Side-chain swaps in a minibinder designed against PerR

The starting design is a helical minibinder of 87 residues, modelled against PerR, a bacterial peroxide-responsive repressor. All structures and binding effects described here come from calculation, and none from experiment.

Target sequence: MTSRRNTIQKDLVRNTVYEMRRHVTANEVYEFIKEAYPRIGKGTVYRNLDILVEEGALKKVEVPDGPNRFDFTLKNHYHVRCIKCGEVFDVDMDQIPDLLERIHNTHGIEFVDYDISFKGICPKCREKVKEEQHG

Starting design: GEMSEEELEDMFILVLMFGQAMRRGNKEEGARIVFRSYPPEVAKRRTKALLALAKERKIFKSERHQERMIKYAEALLKMIEEYLREQ

Structure prediction before any mutation:
Amino acid sequence: MTSRRNTIQKDLVRNTVYEMRRHVTANEVYEFIKEAYPRIGKGTVYRNLDILVEEGALKKVEVPDGPNRFDFTLKNHYHVRCIKCGEVFDVDMDQIPDLLERIHNTHGIEFVDYDISFKGICPKCREKVKEEQHG
Amino acid sequence: GEMSEEELEDMFILVLMFGQAMRRGNKEEGARIVFRSYPPEVAKRRTKALLALAKERKIFKSERHQERMIKYAEALLKMIEEYLREQ
């Protein structure tokens, strides 16, 4: 397998995440590409997503009760997941520089990094809750 | 056209990315992606081969996908030919 072919396949995956303009699962990326290019391998898509995260071109958004998502945005920011529909939104906030120092029970672990995953109820689901309460 | 299966797949992917860029109104970026991978003369030959294959075979999931790929390949070919005339 040539480096040109590896670059082309990686560029396809990167461009697809950009085109979708949302926080996408690996399977969503695969299905999007497969619609136009049915011969694409699932392993190729998943491998290149991991490579792109490792290279810093994408960020993997860990979702505690669902599949991980991928984001084209490279700046540090956090995410909120709607607990009703599962939709994920960006949360843009300043880093908390002393967060790791606030951990009291470290178990002797050297903490090197963190991610914050918020939970909430999105506007659509809030409207549905209001309708159910009045109906 | 004597492309290997891998070369055909690679060219298919490049044409797809060109088409995506064209839909964004930035076909110049799309062409740059293609030229990064192949010299213009090679890209011309391979785009022609892909276009001929797309017209003669039903390898697509739907007629809509086939028509879209043909449109993208034709637009790319026209752009390559214009580039070569300006050389």

The binder lays its first helix across the target. At one end, its Glu5, Glu9 and Asp10 form salt bridges in the region of target Arg5 and Arg39. In the middle, binder Phe12, Ile13, Leu14, Leu16 and Met17 cover a largely nonpolar patch that includes target Ile8, Leu12, Ala36 and Tyr37. Farther along, binder Gln20 and Arg24 meet the target around Asn15, Tyr18 and Glu19. From elsewhere in the binder, Ser37 and Tyr38 reach target Arg4, and His65 reaches target Glu35.

Every swap is in the binder. Each variant is built on and compared with the incumbent, the best design so far, and its swaps are carried forward only if it takes that place.

1. L14W is predicted to diminish binding. Binder Leu14, in the first helix, rests against target Ile8, whereas the tryptophan variant has no reliable placement on the target. The large indole ring may be too bulky for the space that leucine fills.

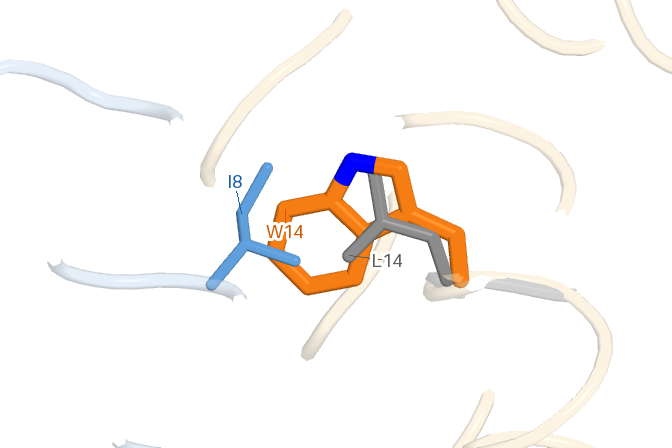
L14W beside target Ile8, with the old side chain gray, the new one orange and target residues blue, as in all the close-ups. Throughout, dashed lines are the polar contacts of just the one model drawn; the discussion ignores those that don't recur across predictions.

2. With L14F, M17F and R24Q together, computed binding goes down. Binder Leu14 and Met17 originally cover target Ile8, Asp11 and Leu12, while Arg24 forms a salt bridge with target Glu19. The variant's position is uncertain. Rigid rings may fit the patch poorly, and glutamine lacks arginine's charge, but these effects cannot be separated.

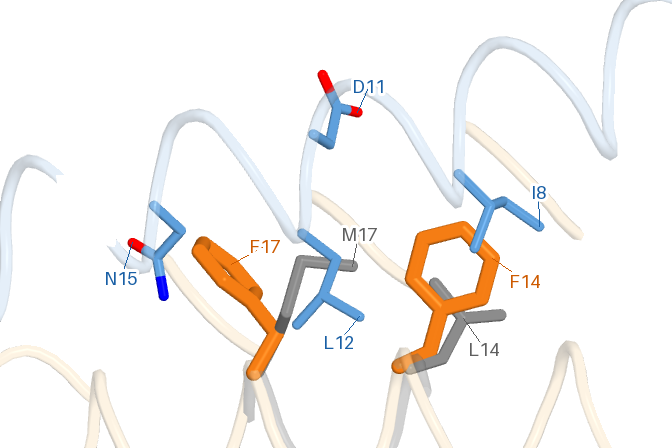
M17F and L14F, overlaid on the earlier pose, near target Ile8, Asp11 and Leu12.

3. Combining E9A, R24F and Y38F also lowers computed binding. The swaps remove binder charges that pair with target Arg5, Arg39 and Glu19, along with the hydroxyl of a loop tyrosine lying against target Arg4. No dependable pose emerges. Lost charge pairing is a plausible cause, though no single swap can be blamed.

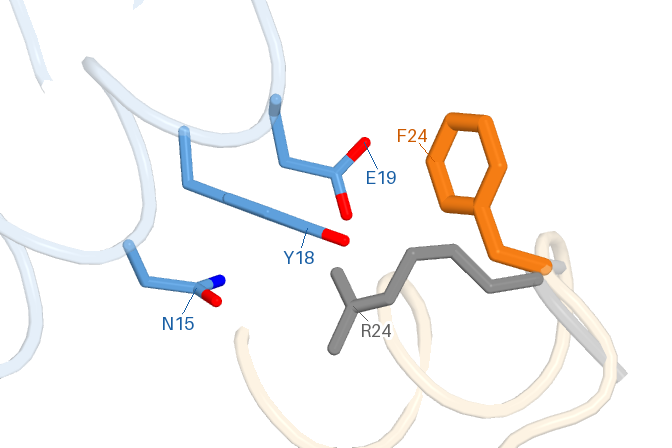
R24F, overlaid on the earlier pose, near target Asn15, Tyr18 and Glu19.

4. The set D10A, L14A and R36Q is predicted to diminish binding. Binder Asp10 pairs with target Arg5 and, like Leu14, touches target Ile8; Arg36, in the second helix, only grazes target Asp11. The variant cannot be placed with confidence, perhaps because the alanines give up both a charge and much of the cover over Ile8.

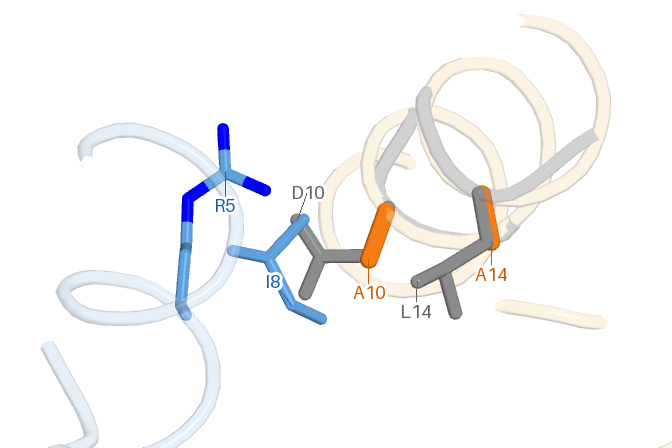
D10A and L14A, overlaid on the earlier pose, near target Arg5 and Ile8.

5. Computed binding falls with D10W alone, and the docking becomes uncertain. Tryptophan offers more surface than aspartate but cannot keep its salt bridge to target Arg5. The lost charge, the added bulk beside target Ile8, or both may be responsible.

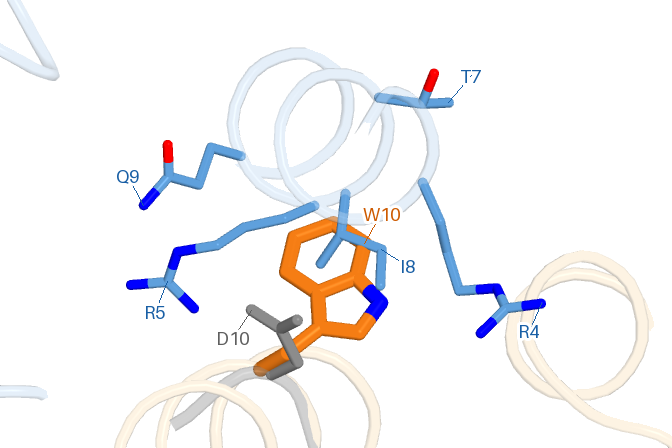
D10W, overlaid on the earlier pose, near target Arg4, Arg5 and Ile8.

6. E5K, F12M and I13Q together reduce predicted binding, leaving no trustworthy pose. Lysine puts a positive charge where binder Glu5 pairs with target Arg39. Methionine removes the ring that meets target Tyr37, and glutamine brings a polar amide to the spot where Ile13 touches target Ile8, Leu12 and Tyr37. Any of these could be costly.

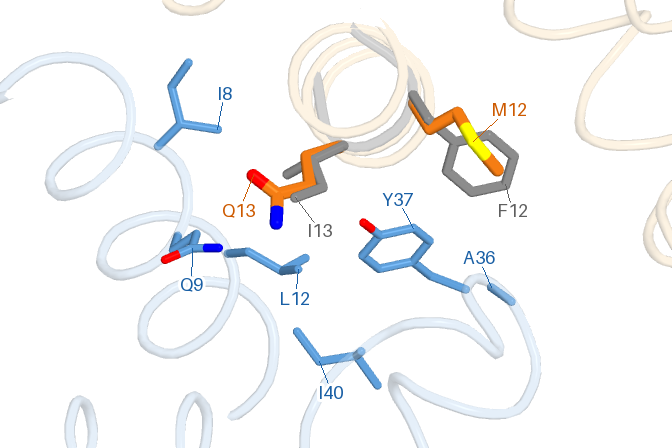
I13Q and F12M, overlaid on the earlier pose, near target Ile8, Leu12 and Tyr37.

7. E9Q is predicted to diminish binding. Binder Glu9 forms salt bridges with target Arg5 and Arg39 and a hydrogen bond with target Tyr37. Glutamine has nearly the same shape and can still make hydrogen bonds, yet the variant finds no settled position. This suggests that the negative charge itself matters here.

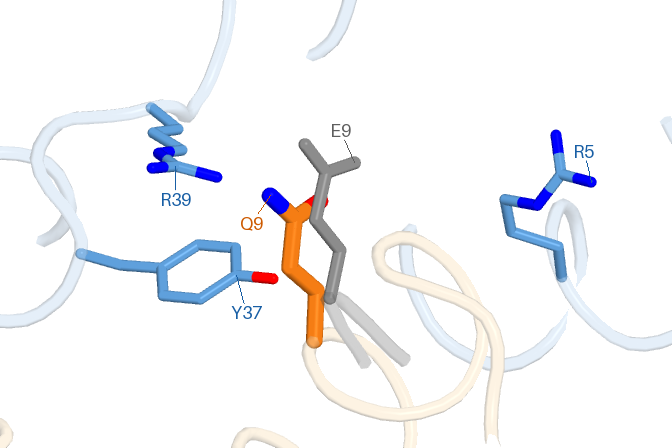
E9Q with target Arg5, Tyr37 and Arg39.

8. Under L14I, L16K and R24L, computed binding goes down and the arrangement is unresolved. Isoleucine reshapes the contact with target Ile8, lysine introduces a charge where binder Leu16 meets target Ala36, and leucine cannot pair with target Glu19 as Arg24 does. A charge on the nonpolar patch seems unfavorable, but it is not tested alone.

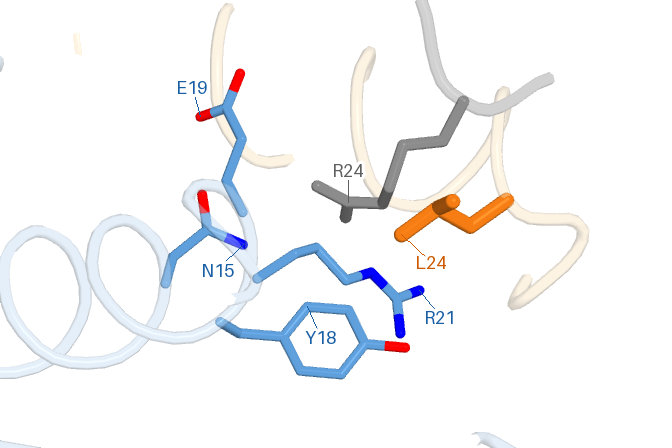
R24L with target Asn15, Tyr18 and Glu19.

9. The variant carrying E9L, F12Y and Q20S is predicted to bind more weakly. It loses the acid at binder position 9, adds a hydroxyl to the ring beside target Tyr37, and shortens the side chain that hydrogen-bonds to target Asn15. Its new contacts cannot be read reliably. The result agrees with E9Q, although the other swaps may contribute.

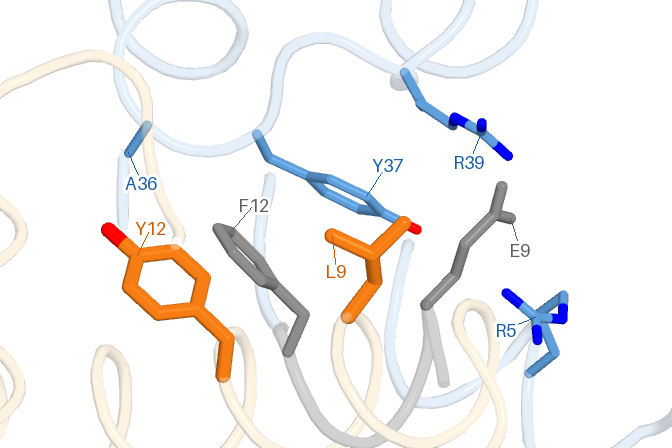
E9L and F12Y with target Arg5, Ala36, Tyr37 and Arg39.

10. E9D is predicted to boost binding, and this variant becomes the incumbent. Aspartate retains the salt bridges to target Arg5 and Arg39 and the hydrogen bond to Tyr37, and it also nestles against Tyr37 and Arg39. Being one methylene shorter than glutamate, it probably supplies the same charge with a snugger fit and less flexibility to lose.

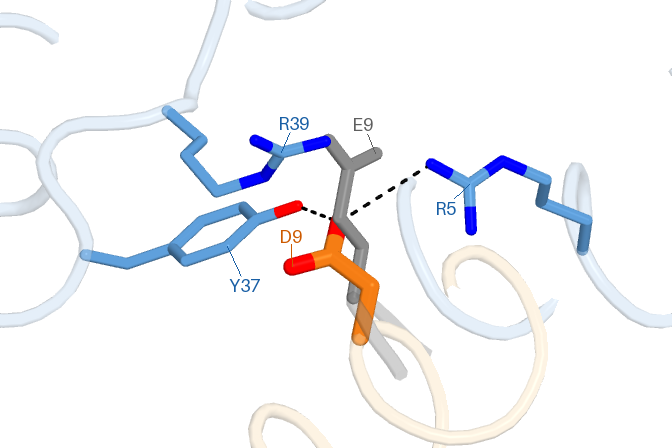
E9D with target Arg5, Tyr37 and Arg39.

11. I13M leaves computed binding essentially unchanged. Methionine keeps isoleucine's contacts with target Ile8, Leu12 and Tyr37 and extends to Gln9. Nearby, binder Leu16 reaches target Leu12, and binder Gln20 gains a hydrogen bond to target Thr16. The added contacts bring no clear benefit, so the incumbent keeps Ile13.

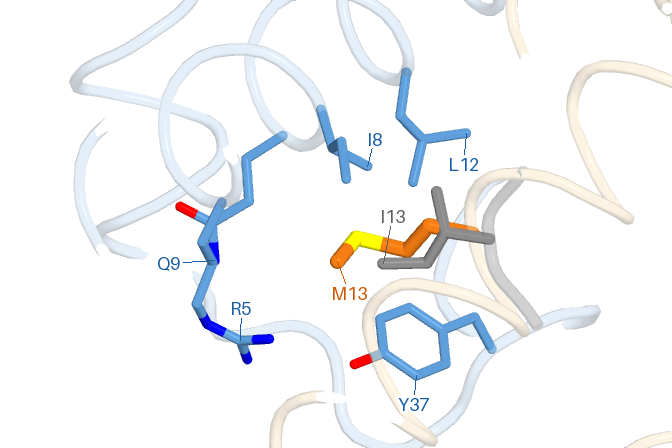
I13M with target Ile8, Gln9, Leu12 and Tyr37.

12. With S4T, L16I and M17I, computed binding goes up, and all three are carried forward. Binder position 4, in a loop, makes no lasting target contact either way. Ile16 adds target Tyr37 to the existing Ala36 contact, while Ile17 covers target Asp11 and Leu12 as methionine does. Elsewhere, binder Glu6 gains a salt bridge to target Arg5 and Gln20 engages target Asn15 and Thr16 more fully, although Arg24 loses its salt bridge to target Glu19. The branched side chains may seat the helix better, but the credit belongs to the set.

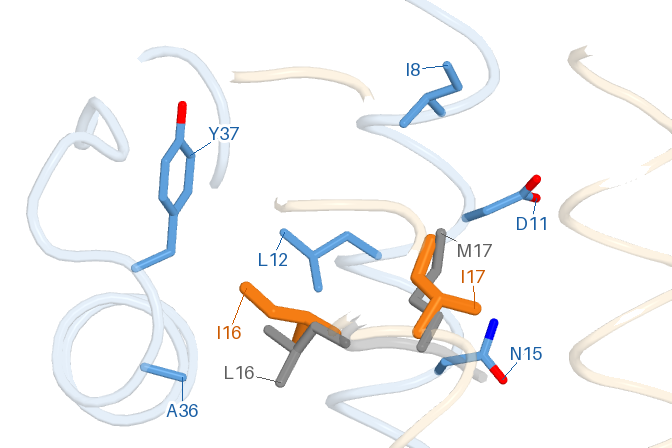
M17I and L16I with target Asp11, Leu12, Ala36 and Tyr37.

13. K61R makes no appreciable difference to predicted binding and is not kept. The swap preserves a positive charge in a binder loop, and neither side chain holds a steady contact with the target in this design.

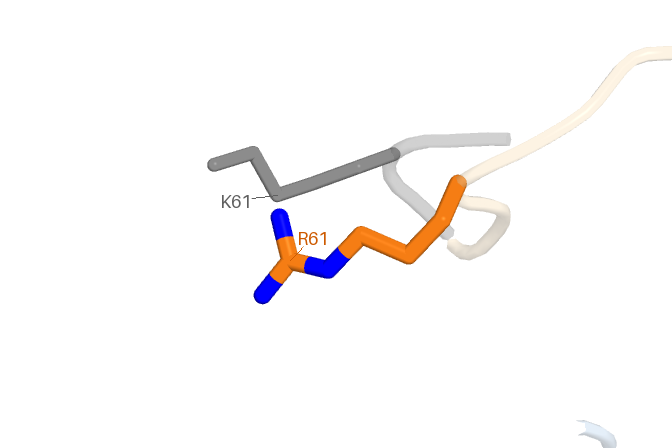
K61R, with no target residue close enough to be drawn.

14. Computed binding holds level with E6V, so the incumbent stands. Valine still touches target Arg5 but gives up glutamate's salt bridge, and binder His65 loses its hydrogen bond to the backbone of target Glu35. This acid appears dispensable, perhaps because binder Asp10 lies beside the same arginine.

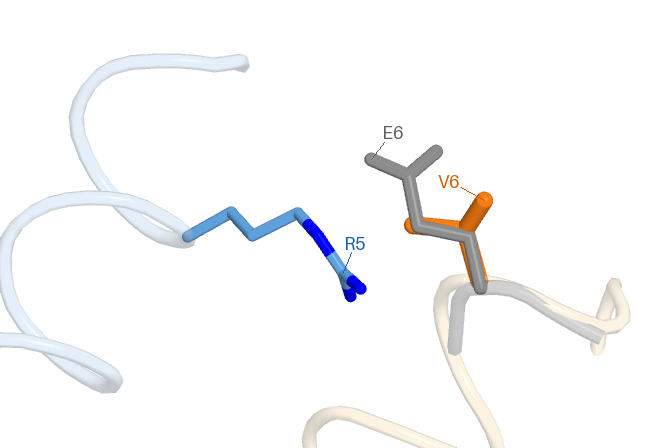
E6V beside target Arg5, with the old binder overlaid on the new pose.

15. I17E is predicted to diminish binding sharply. Binder Ile17 lies against target Asp11 and Leu12, and with glutamate there no credible pose remains. The likely explanation is twofold: a carboxylate is costly to bury against leucine, and it would repel the neighboring aspartate.

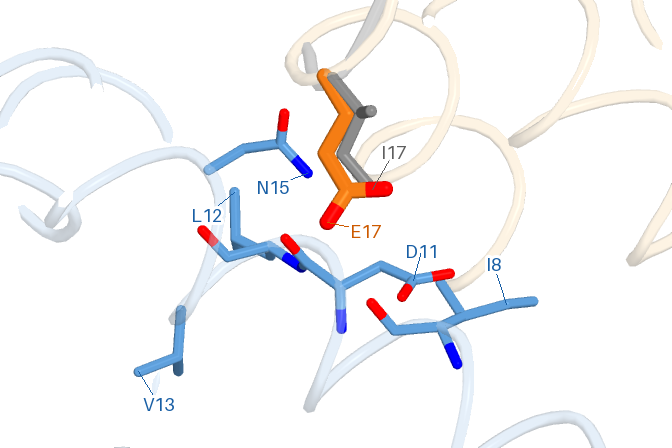
I17E, overlaid on the earlier pose, near target Ile8, Asp11 and Leu12.

16. E5I, I16V and I17W together send computed binding far down, and the complex is poorly defined. Binder position 5 can no longer pair with target Arg39, position 16 shrinks beside target Ala36 and Tyr37, and position 17 becomes much larger over target Asp11 and Leu12. Crowding by tryptophan is one possible cause among these.

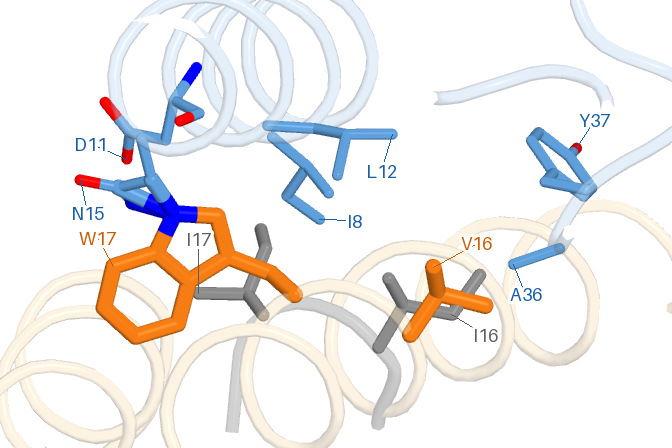
I17W and I16V with target Asp11, Leu12, Ala36 and Tyr37.

17. D9V lowers predicted binding. In the incumbent, binder Asp9 hydrogen-bonds to target Tyr37 and pairs with Arg39; valine merely rests against target Arg5 and Tyr37. Binder Glu6 also loses its side-chain hold on Arg5. New bonds from binder His65 and Arg68 to target Glu35 evidently do not compensate. As with E9Q, the missing charge is the likeliest explanation.

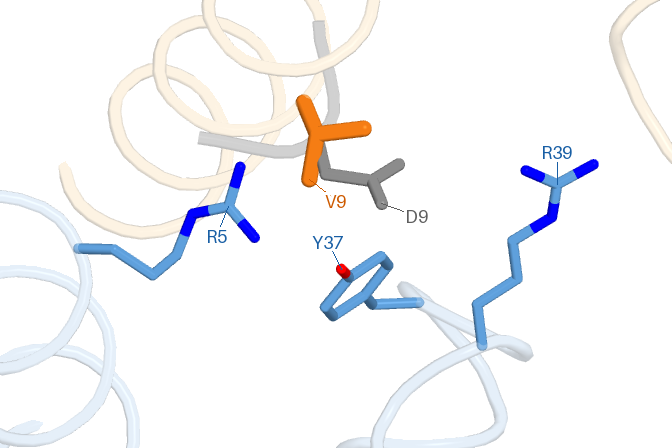
D9V with target Arg5, Tyr37 and Arg39.

18. The combination I16M, R23W and R24F is predicted to diminish binding greatly, with no secure placement on the target. By now binder Arg23 supplies the salt bridge to target Glu19, and Arg24 hydrogen-bonds to target Asn15 while lying against Tyr18. The aromatic replacements probably suit this polar end poorly, though exchanging Ile16 beside target Ala36 and Tyr37 may also matter.

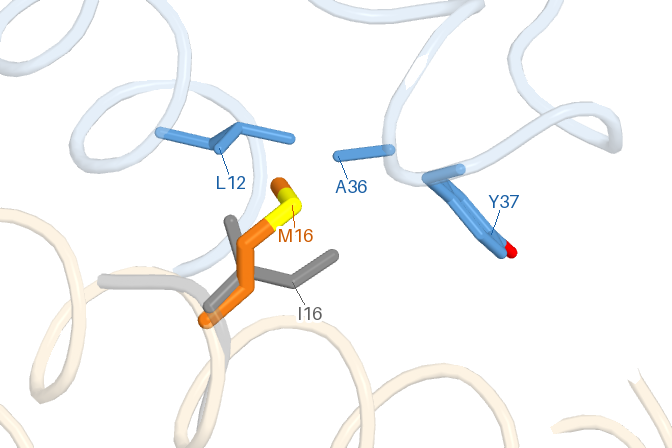
I16M, overlaid on the earlier pose, near target Leu12, Ala36 and Tyr37.

19. With I13M, S37A and K61R, computed binding goes up, and the variant replaces the incumbent. Met13 again adds target Gln9 to its contacts. Binder Ala37, in the second helix, keeps the backbone hydrogen bond to target Arg4 and the contact with Ile8, and now also fits against Arg4. Binder Arg61 forms a salt bridge with target Glu35. Meanwhile binder Asp9 regains its salt bridge to target Arg5 as Glu6 loses its own, and Ile16 reaches target Leu12. Because I13M and K61R are each neutral alone, the gain may stem from S37A or from the swaps acting together; S37A is never tested separately.

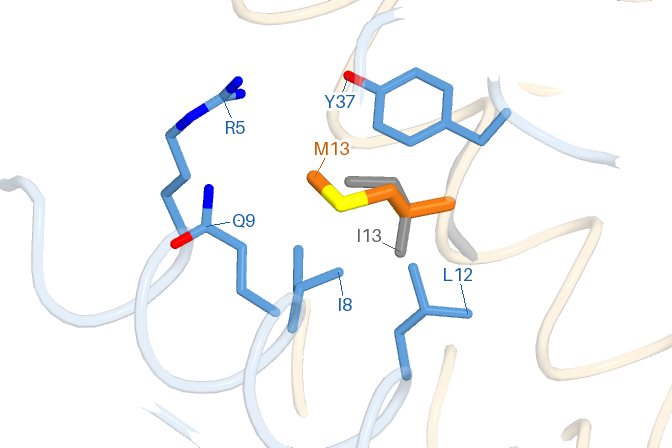
I13M with target Arg5, Ile8, Gln9, Leu12 and Tyr37.

This last variant is the best overall. It carries S4T, E9D, I13M, L16I, M17I, S37A and K61R, has a confidently modelled interface, and is predicted to bind far better than the starting design.

Final design: GEMTEEELDDMFMLVIIFGQAMRRGNKEEGARIVFRAYPPEVAKRRTKALLALAKERKIFRSERHQERMIKYAEALLKMIEEYLREQ

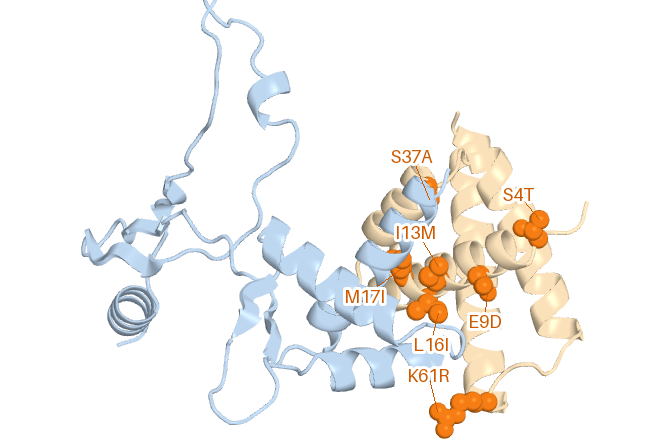
The whole final complex, with the target pale blue, the binder pale orange and the side chains that differ from the start as orange spheres.

The predictions favor a binder whose first helix is acidic at one end, nonpolar in the middle and polar to basic at the other. Facing target Arg5, Tyr37 and Arg39, binder position 9 does best with aspartate, ahead of glutamate, and poorly without a charge. Asp10 and, less certainly, Glu5 are worth keeping, whereas position 6 tolerates valine. Over target Ile8, Leu12, Ala36 and Tyr37, the favored pattern is Phe12 followed by medium-sized nonpolar side chains: methionine or isoleucine at 13, leucine at 14, and isoleucine at 16 and 17.

On evidence from combined swaps only, the predictions also favor keeping Gln20, Arg23 and Arg24 opposite target Asn15, Thr16, Tyr18 and Glu19, with a small Ala37 beside target Arg4 and Arg61 near target Glu35. They argue against removing the charge at binder position 9, placing tryptophan at 10 or 14 and, most strongly among single swaps, putting an acid at 17 beside target Asp11 and Leu12.